User: The target is an SRPBCC domain-containing protein from Bacteroidota: MKSYSQSVKIYGSNEAIFKALTLRIDKWWGEVNHPITGPETVFRVSFGEAYWGFKVIDFTPNIRITWECIESNQVHAGLKGIKEEWLGTKLHWNILEEDDSVSRVDFLHEGLVPAFNCYDVCSSAWDFFITDSLKSYVEEGIGKPEK

The starting binder is a 72-residue minibinder: ETQEEAFRRYLRELEQLKAMVEHGDVADYIAYWLGSVARELKTADLSPEQMRRLNELTEEVKRLFGEVAARQ

Folding the sequences together gives this model.
Amino acid sequence: MKSYSQSVKIYGSNEAIFKALTLRIDKWWGEVNHPITGPETVFRVSFGEAYWGFKVIDFTPNIRITWECIESNQVHAGLKGIKEEWLGTKLHWNILEEDDSVSRVDFLHEGLVPAFNCYDVCSSAWDFFITDSLKSYVEEGIGKPEK
Amino acid sequence: ETQEEAFRRYLRELEQLKAMVEHGDVADYIAYWLGSVARELKTADLSPEQMRRLNELTEEVKRLFGEVAARQ
């Protein structure tokens, strides 16, 4: 089974995108307890009672960043057996600058596979947050984070 | 993906969406997901009976979404 991946073209610089993925996660995805400030940062993203904790394990400014899931408390109504499915998975963000004002973001959620009970909701959520929310935030300053 | 596998996948997704909406979840990504299923069904390779069942469920979830969103 293949891990979830996504690629999106964003009219913005690699610096603006990297800032979104570190300092502004709450503007396009979810509530964070503090921004990513460098390698080895441990942070938590929350959605009401649901949350995930991450550790930054690759931090290459404006080029790539990887979050490793070290805590997982996933909650979705009507789904069972999903609480810890993200634990140990890795979220790889790669930024390819195609010119001064155009970049492509390649995302790989290593370990998020169709066999997971959460795959349908998680893949659909990533489709939205990456191709709509993150893109809109970087391009227009208007993200659509989950409240 | 076979026709039967696609039918079961759409059914599973719509049932998950329904459960979430029934619990009050009308977040933007839920609307996005529901819209994506509806669009995919327009060109899906499914039997007439499979298509009828999925379209009926889709319209039910859309109606429920609207009702729940109006209460928010």

Where do they meet?

Advisor: Two binder helices lie against a helical stretch of the target, from Asp120 to Phe129, and the loops carrying target His76 to Leu79 and Glu146. Every structure and outcome here is computed, and none is measured. Each step modifies the baseline, the best design so far.

User: Following Glu13 to His, how does the binder compare with the starting design?

Advisor: It is predicted to bind better. Glu13 puts a negative charge beside target Asp120, whereas histidine hydrogen-bonds to it, probably turning repulsion into attraction. Although binder Met20 loses touch with target His76, His13 joins the baseline.

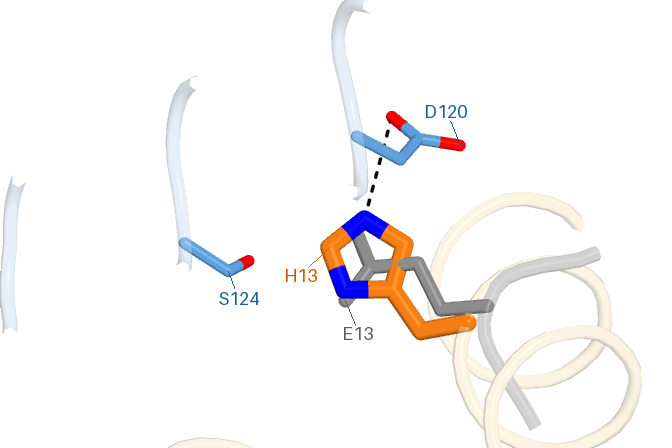
Glu13 to His near target Asp120 and Ser124, with the old side chain gray, the new one orange and target residues blue. The close-ups each come from a single predicted structure, whose polar contacts are dashed; a bond that most other predictions lack is treated as absent in the text.

User: How do Met20 to Ile, Asp28 to Asn and Tyr29 to Phe affect the bound state?

Advisor: The modelled complex is greatly destabilised, with no reliable placement of the binder. In the baseline, Met20 touches target Val121, Asp28 touches Phe128, and Tyr29 lies against Ala125, Phe128, Phe129 and Glu146. No single substitution can be blamed.

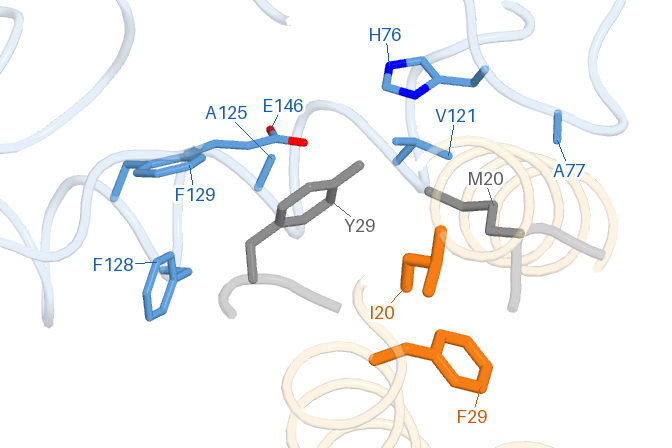
Tyr29 to Phe and Met20 to Ile, overlaid on the baseline pose near target Val121, Phe128 and Phe129.

User: Would Gln16 to Phe with Asp25 to Asn help or hurt?

Advisor: Hurt, badly, by prediction. Gln16 hydrogen-bonds to the backbone of target Ala77 and touches Leu79 and Val121. Phenylalanine keeps Leu79 but loses the bond and meets charged Asp120, a plausibly poor exchange. Neither residue at binder position 25 makes lasting contact.

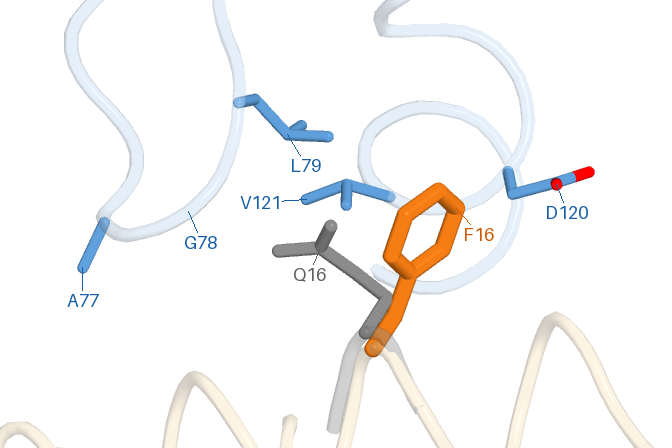
Gln16 to Phe near target Ala77, Leu79 and Asp120.

User: State how His13 to Phe, Ala27 to Val and Asp28 to Ser alter the interaction.

Advisor: The predicted interaction is greatly diminished, and the pose becomes uncertain. Phenylalanine cannot reproduce the hydrogen bond to target Asp120, though altering Ala27 against target Glu146 and Asp28 against Phe128 may also matter.

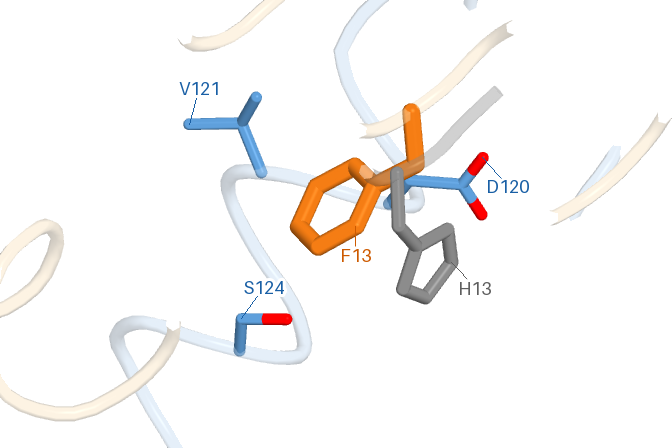
His13 to Phe near target Asp120 and Val121.

User: Characterise the effect of Met20 to Ser, Asp28 to Ser and Tyr32 to Phe.

Advisor: Very unfavourable: predicted binding suffers, and no dependable complex emerges. Serine offers target Val121 little nonpolar surface compared with methionine, and Phe32 lacks the hydroxyl with which Tyr32 bonds to target Thr131. Either could contribute.

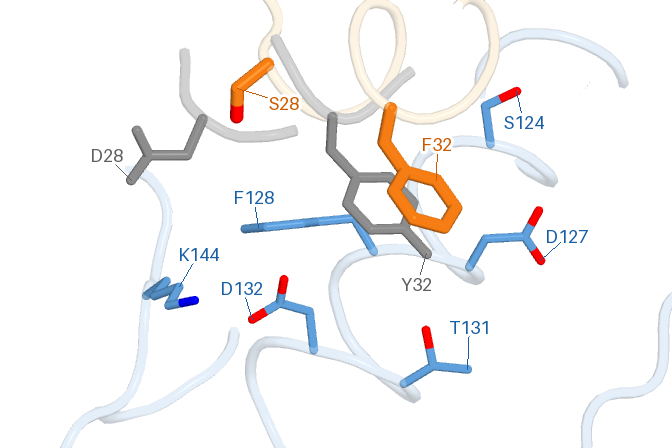
Tyr32 to Phe and Asp28 to Ser, overlaid on the baseline pose near target Phe128 and Thr131.

User: Do Gln16 to Asn, His23 to Ser and Tyr29 to Ile push affinity up or down?

Advisor: Far down, by prediction, with no trustworthy pose. All three shrink, so Asn16 and Ser23 may fall short of target Ala77, while Ile29 offers no ring to target Phe128 and Phe129.

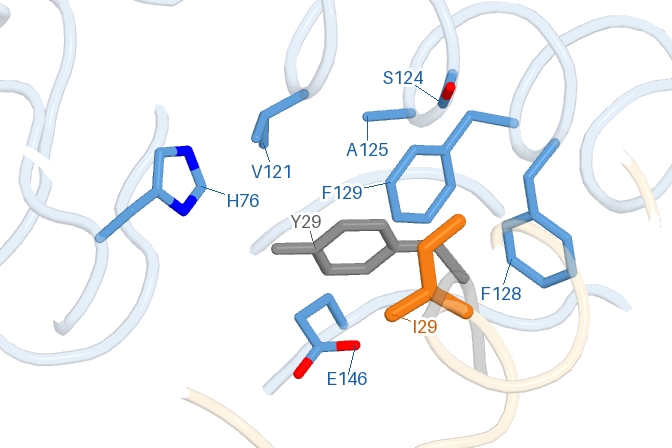
Tyr29 to Ile near target Ala125, Phe128 and Phe129.

User: Following Met20 to Lys alone, how does the binder compare with the baseline?

Advisor: It is expected to bind far worse, and cannot be placed with confidence. Methionine rests on target Val121. Lysine is similarly long and flexible, so its charge is the likely problem on this nonpolar patch.

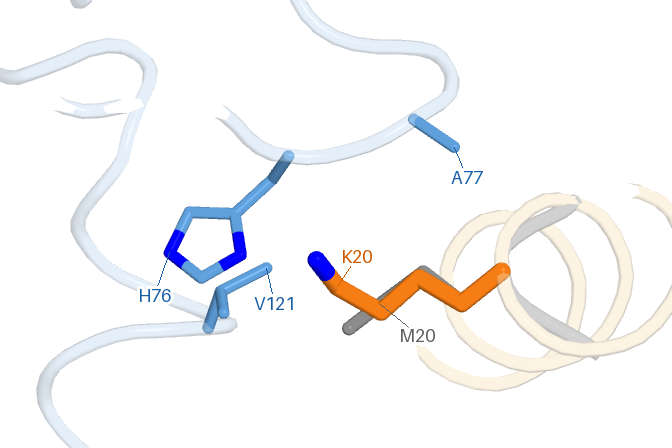
Met20 to Lys, overlaid on the baseline pose near target His76 and Val121.

User: What does Gln16 to Trp do to the bound state?

Advisor: It strongly destabilises the predicted complex, leaving the pose unresolved. Glutamine fits by target Leu79 and Val121 while bonding to the Ala77 backbone. A rigid double ring probably cannot match that fit.

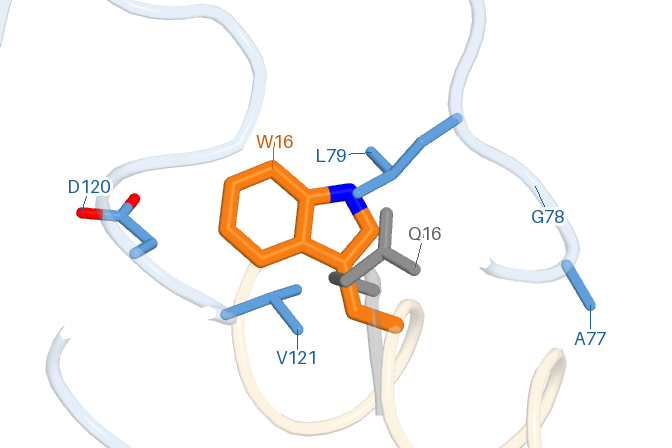
Gln16 to Trp near target Ala77, Leu79 and Val121.

User: Would Arg12 to Leu with Ala19 to Tyr help or hurt?

Advisor: Hurt severely, in the model, which finds no convincing pose. Leucine cannot form Arg12's salt bridge with target Asp120. Ala19 only grazes target Ala77 and Gly78, but tyrosine might crowd that loop.

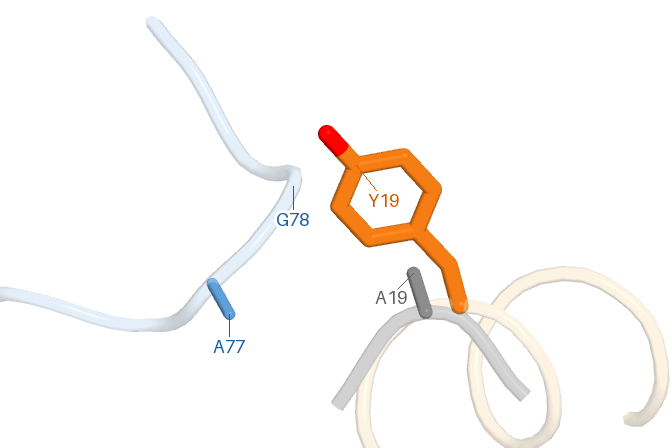
Ala19 to Tyr near target Ala77 and Gly78.

User: How do Arg12 to Phe and Asp25 to Pro alter the interaction?

Advisor: The computed interaction is much diminished. Phenylalanine still touches target Asp120, but the salt bridge is gone, a likely cost. Position 25 still makes no lasting contact, although proline could reshape this binder loop.

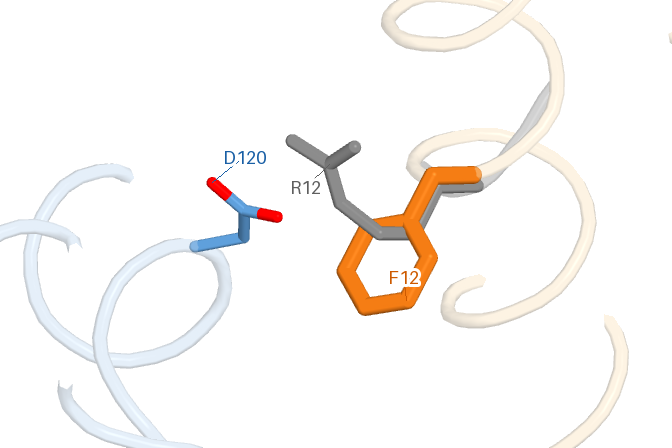
Arg12 to Phe beside target Asp120.

User: Characterise the effect of Gln16 to Pro, Ala27 to Ile and Tyr29 to Phe.

Advisor: Strongly unfavourable for predicted binding, with no settled pose. Proline tends to disrupt helices and cannot make Gln16's bond to target Ala77. The added bulk at 27 and the missing hydroxyl at 29, both beside target Glu146, may contribute.

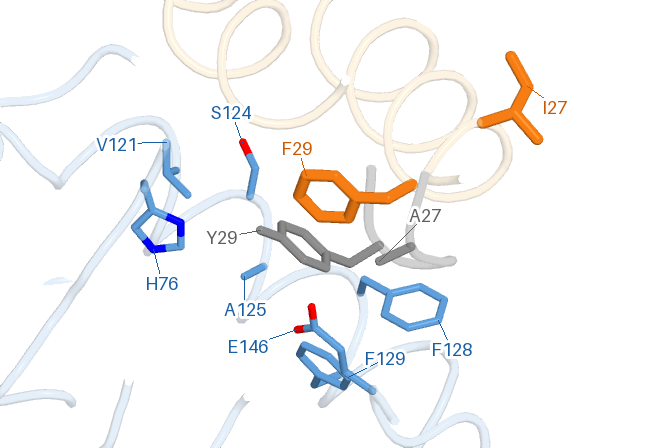
Tyr29 to Phe and Ala27 to Ile, overlaid on the baseline pose near target Phe128 and Glu146.

User: What is your view of His13 to Arg with Tyr32 to Gly: affinity up or down?

Advisor: Sharply down, as predicted. Arg13 gains a salt bridge with target Asp120, but glycine gives up Tyr32's packing on target Asp127 and Phe128 and its bond to Thr131. Binder Gln16 also leaves Val121. Losing the ring probably outweighs the new charge pair.

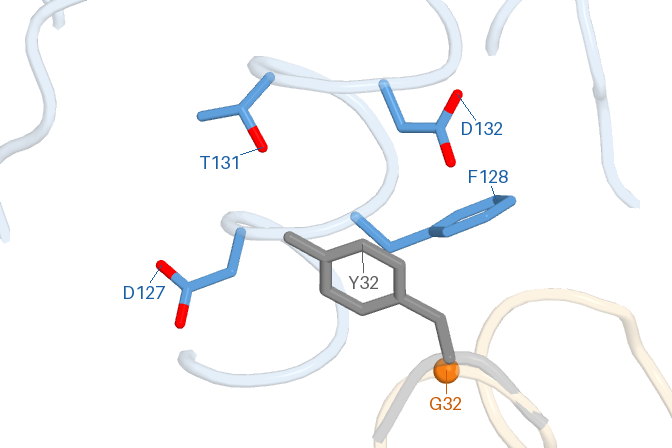
Tyr32 to Gly near target Asp127, Phe128 and Thr131.

User: Following Arg12 to His, how does binding compare with the baseline?

Advisor: It is predicted to be worse. The salt bridge with target Asp120 becomes a hydrogen bond, and binder His13 loses its own bond there. Met20 regains target His76, while Gln16 loses Val121. A shorter, mostly neutral side chain seems an incomplete replacement for arginine.

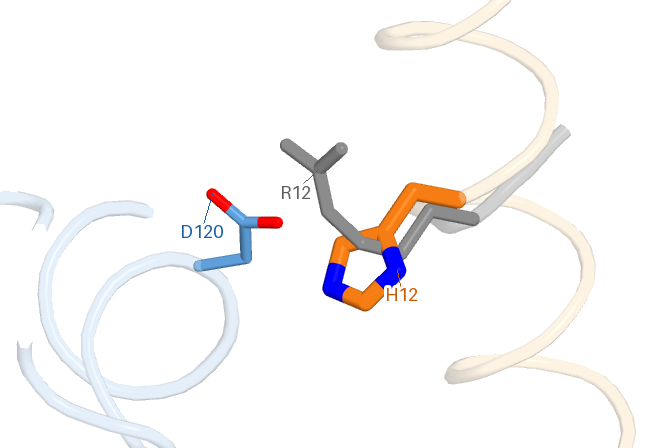
Arg12 to His beside target Asp120.

User: How do His13 to Gln and Asp25 to Glu affect the bound state?

Advisor: The modelled complex is stabilised. Glutamate, one carbon longer than aspartate, reaches the target loop and hydrogen-bonds to His76 and the Ala77 backbone, while Met20 regains His76. These gains may outweigh the losses: Gln13 only brushes target Asp120, Gln16 leaves Val121, and Tyr32 loses its bond to Thr131. Both substitutions enter the baseline, their separate effects unknown.

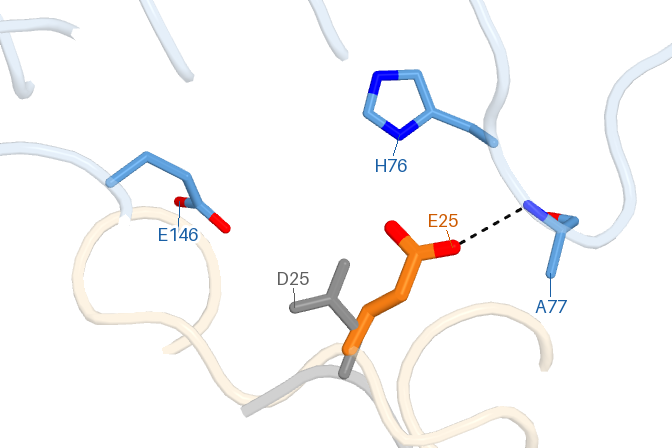
Asp25 to Glu near target His76 and Ala77.

User: Would Trp33 to Leu with Glu59 to Ala help or hurt?

Advisor: Hurt greatly, the prediction says. Trp33 covers target Asp120, Val121 and Ser124 and hydrogen-bonds to the serine. Leucine loses that bond and the Asp120 contact, so it may be too small. Position 59, in the binder's third helix, has no steady contact either way.

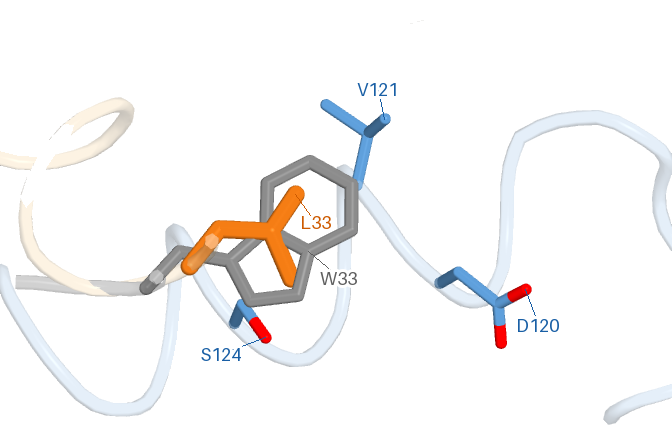
Trp33 to Leu near target Asp120, Val121 and Ser124.

User: State how Gln13 to Trp and Met20 to Val alter the interaction.

Advisor: The predicted interaction is diminished. Trp13 hydrogen-bonds to target Asp120, and the binder gains packing on Gly78 and His76. However, Val20 touches only Leu79, abandoning methionine's contacts with His76 and Val121, and Glu25 loses its bond to Ala77. Valine's short reach may be responsible.

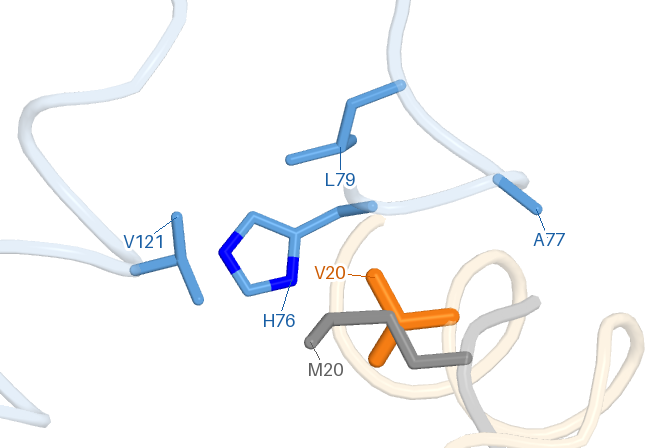
Met20 to Val near target His76, Leu79 and Val121.

User: Characterise the effect of His23 to Gly, Asp28 to Arg and Trp33 to Phe.

Advisor: Favourable: predicted binding improves, and all three are kept. Phe33 covers the same three target residues as tryptophan, suggesting that the Ser124 hydrogen bond is dispensable. Arg28 still rests on target Phe128, and Gly23 hardly meets Ala77. Elsewhere, Gln13 bonds to Asp120, Met20 adds Leu79, and Glu25 packs against His76. The fit may be closer, but no substitution can be credited alone.

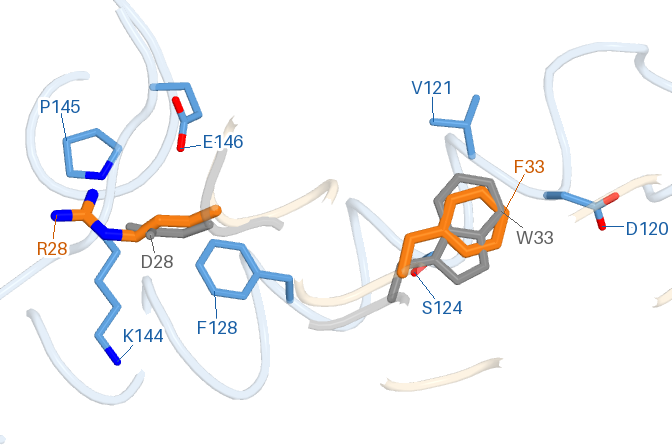
Trp33 to Phe and Asp28 to Arg near target Val121, Ser124 and Phe128.

User: Which design is best overall?

Advisor: This last one, predicted to bind far better than the start, with a confidently modelled interface. It carries Glu13 to Gln, His23 to Gly, Asp25 to Glu, Asp28 to Arg and Trp33 to Phe: ETQEEAFRRYLRQLEQLKAMVEGGEVARYIAYFLGSVARELKTADLSPEQMRRLNELTEEVKRLFGEVAARQ

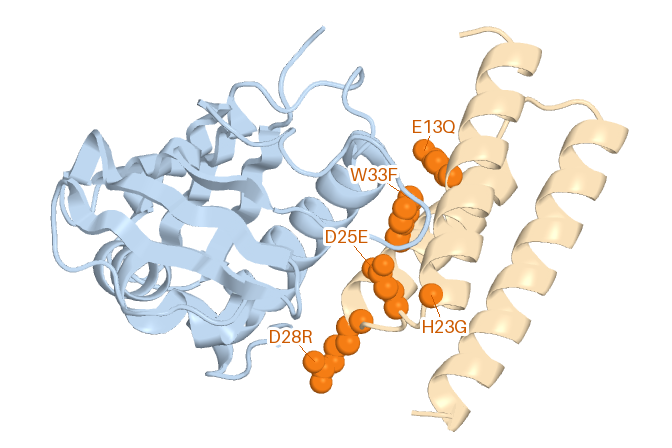
The final complex, with the target pale blue, the binder pale orange and side chains that differ from the start as orange spheres.

User: What does this target want from a binder?

Advisor: At target Asp120, the predictions favour a salt bridge from binder Arg12 and a neutral hydrogen-bond donor, such as Gln or His, at 13. Along the target's His76 to Leu79 loop, they favour slender, polar Gln16, long, nonpolar Met20, which also covers Val121, and Glu25 as a hydrogen-bond partner. Against the target helix, they favour aromatic rings: Tyr29 and Tyr32 around Phe128, and Phe or Trp at 33 over Val121 and Ser124.

They disfavour an acid at 13, histidine at 12, tryptophan at 16 and lysine at 20. Shortening Met20, enlarging Ala27 or removing a ring at 29, 32 or 33 also looks risky, though that evidence comes only from combined substitutions.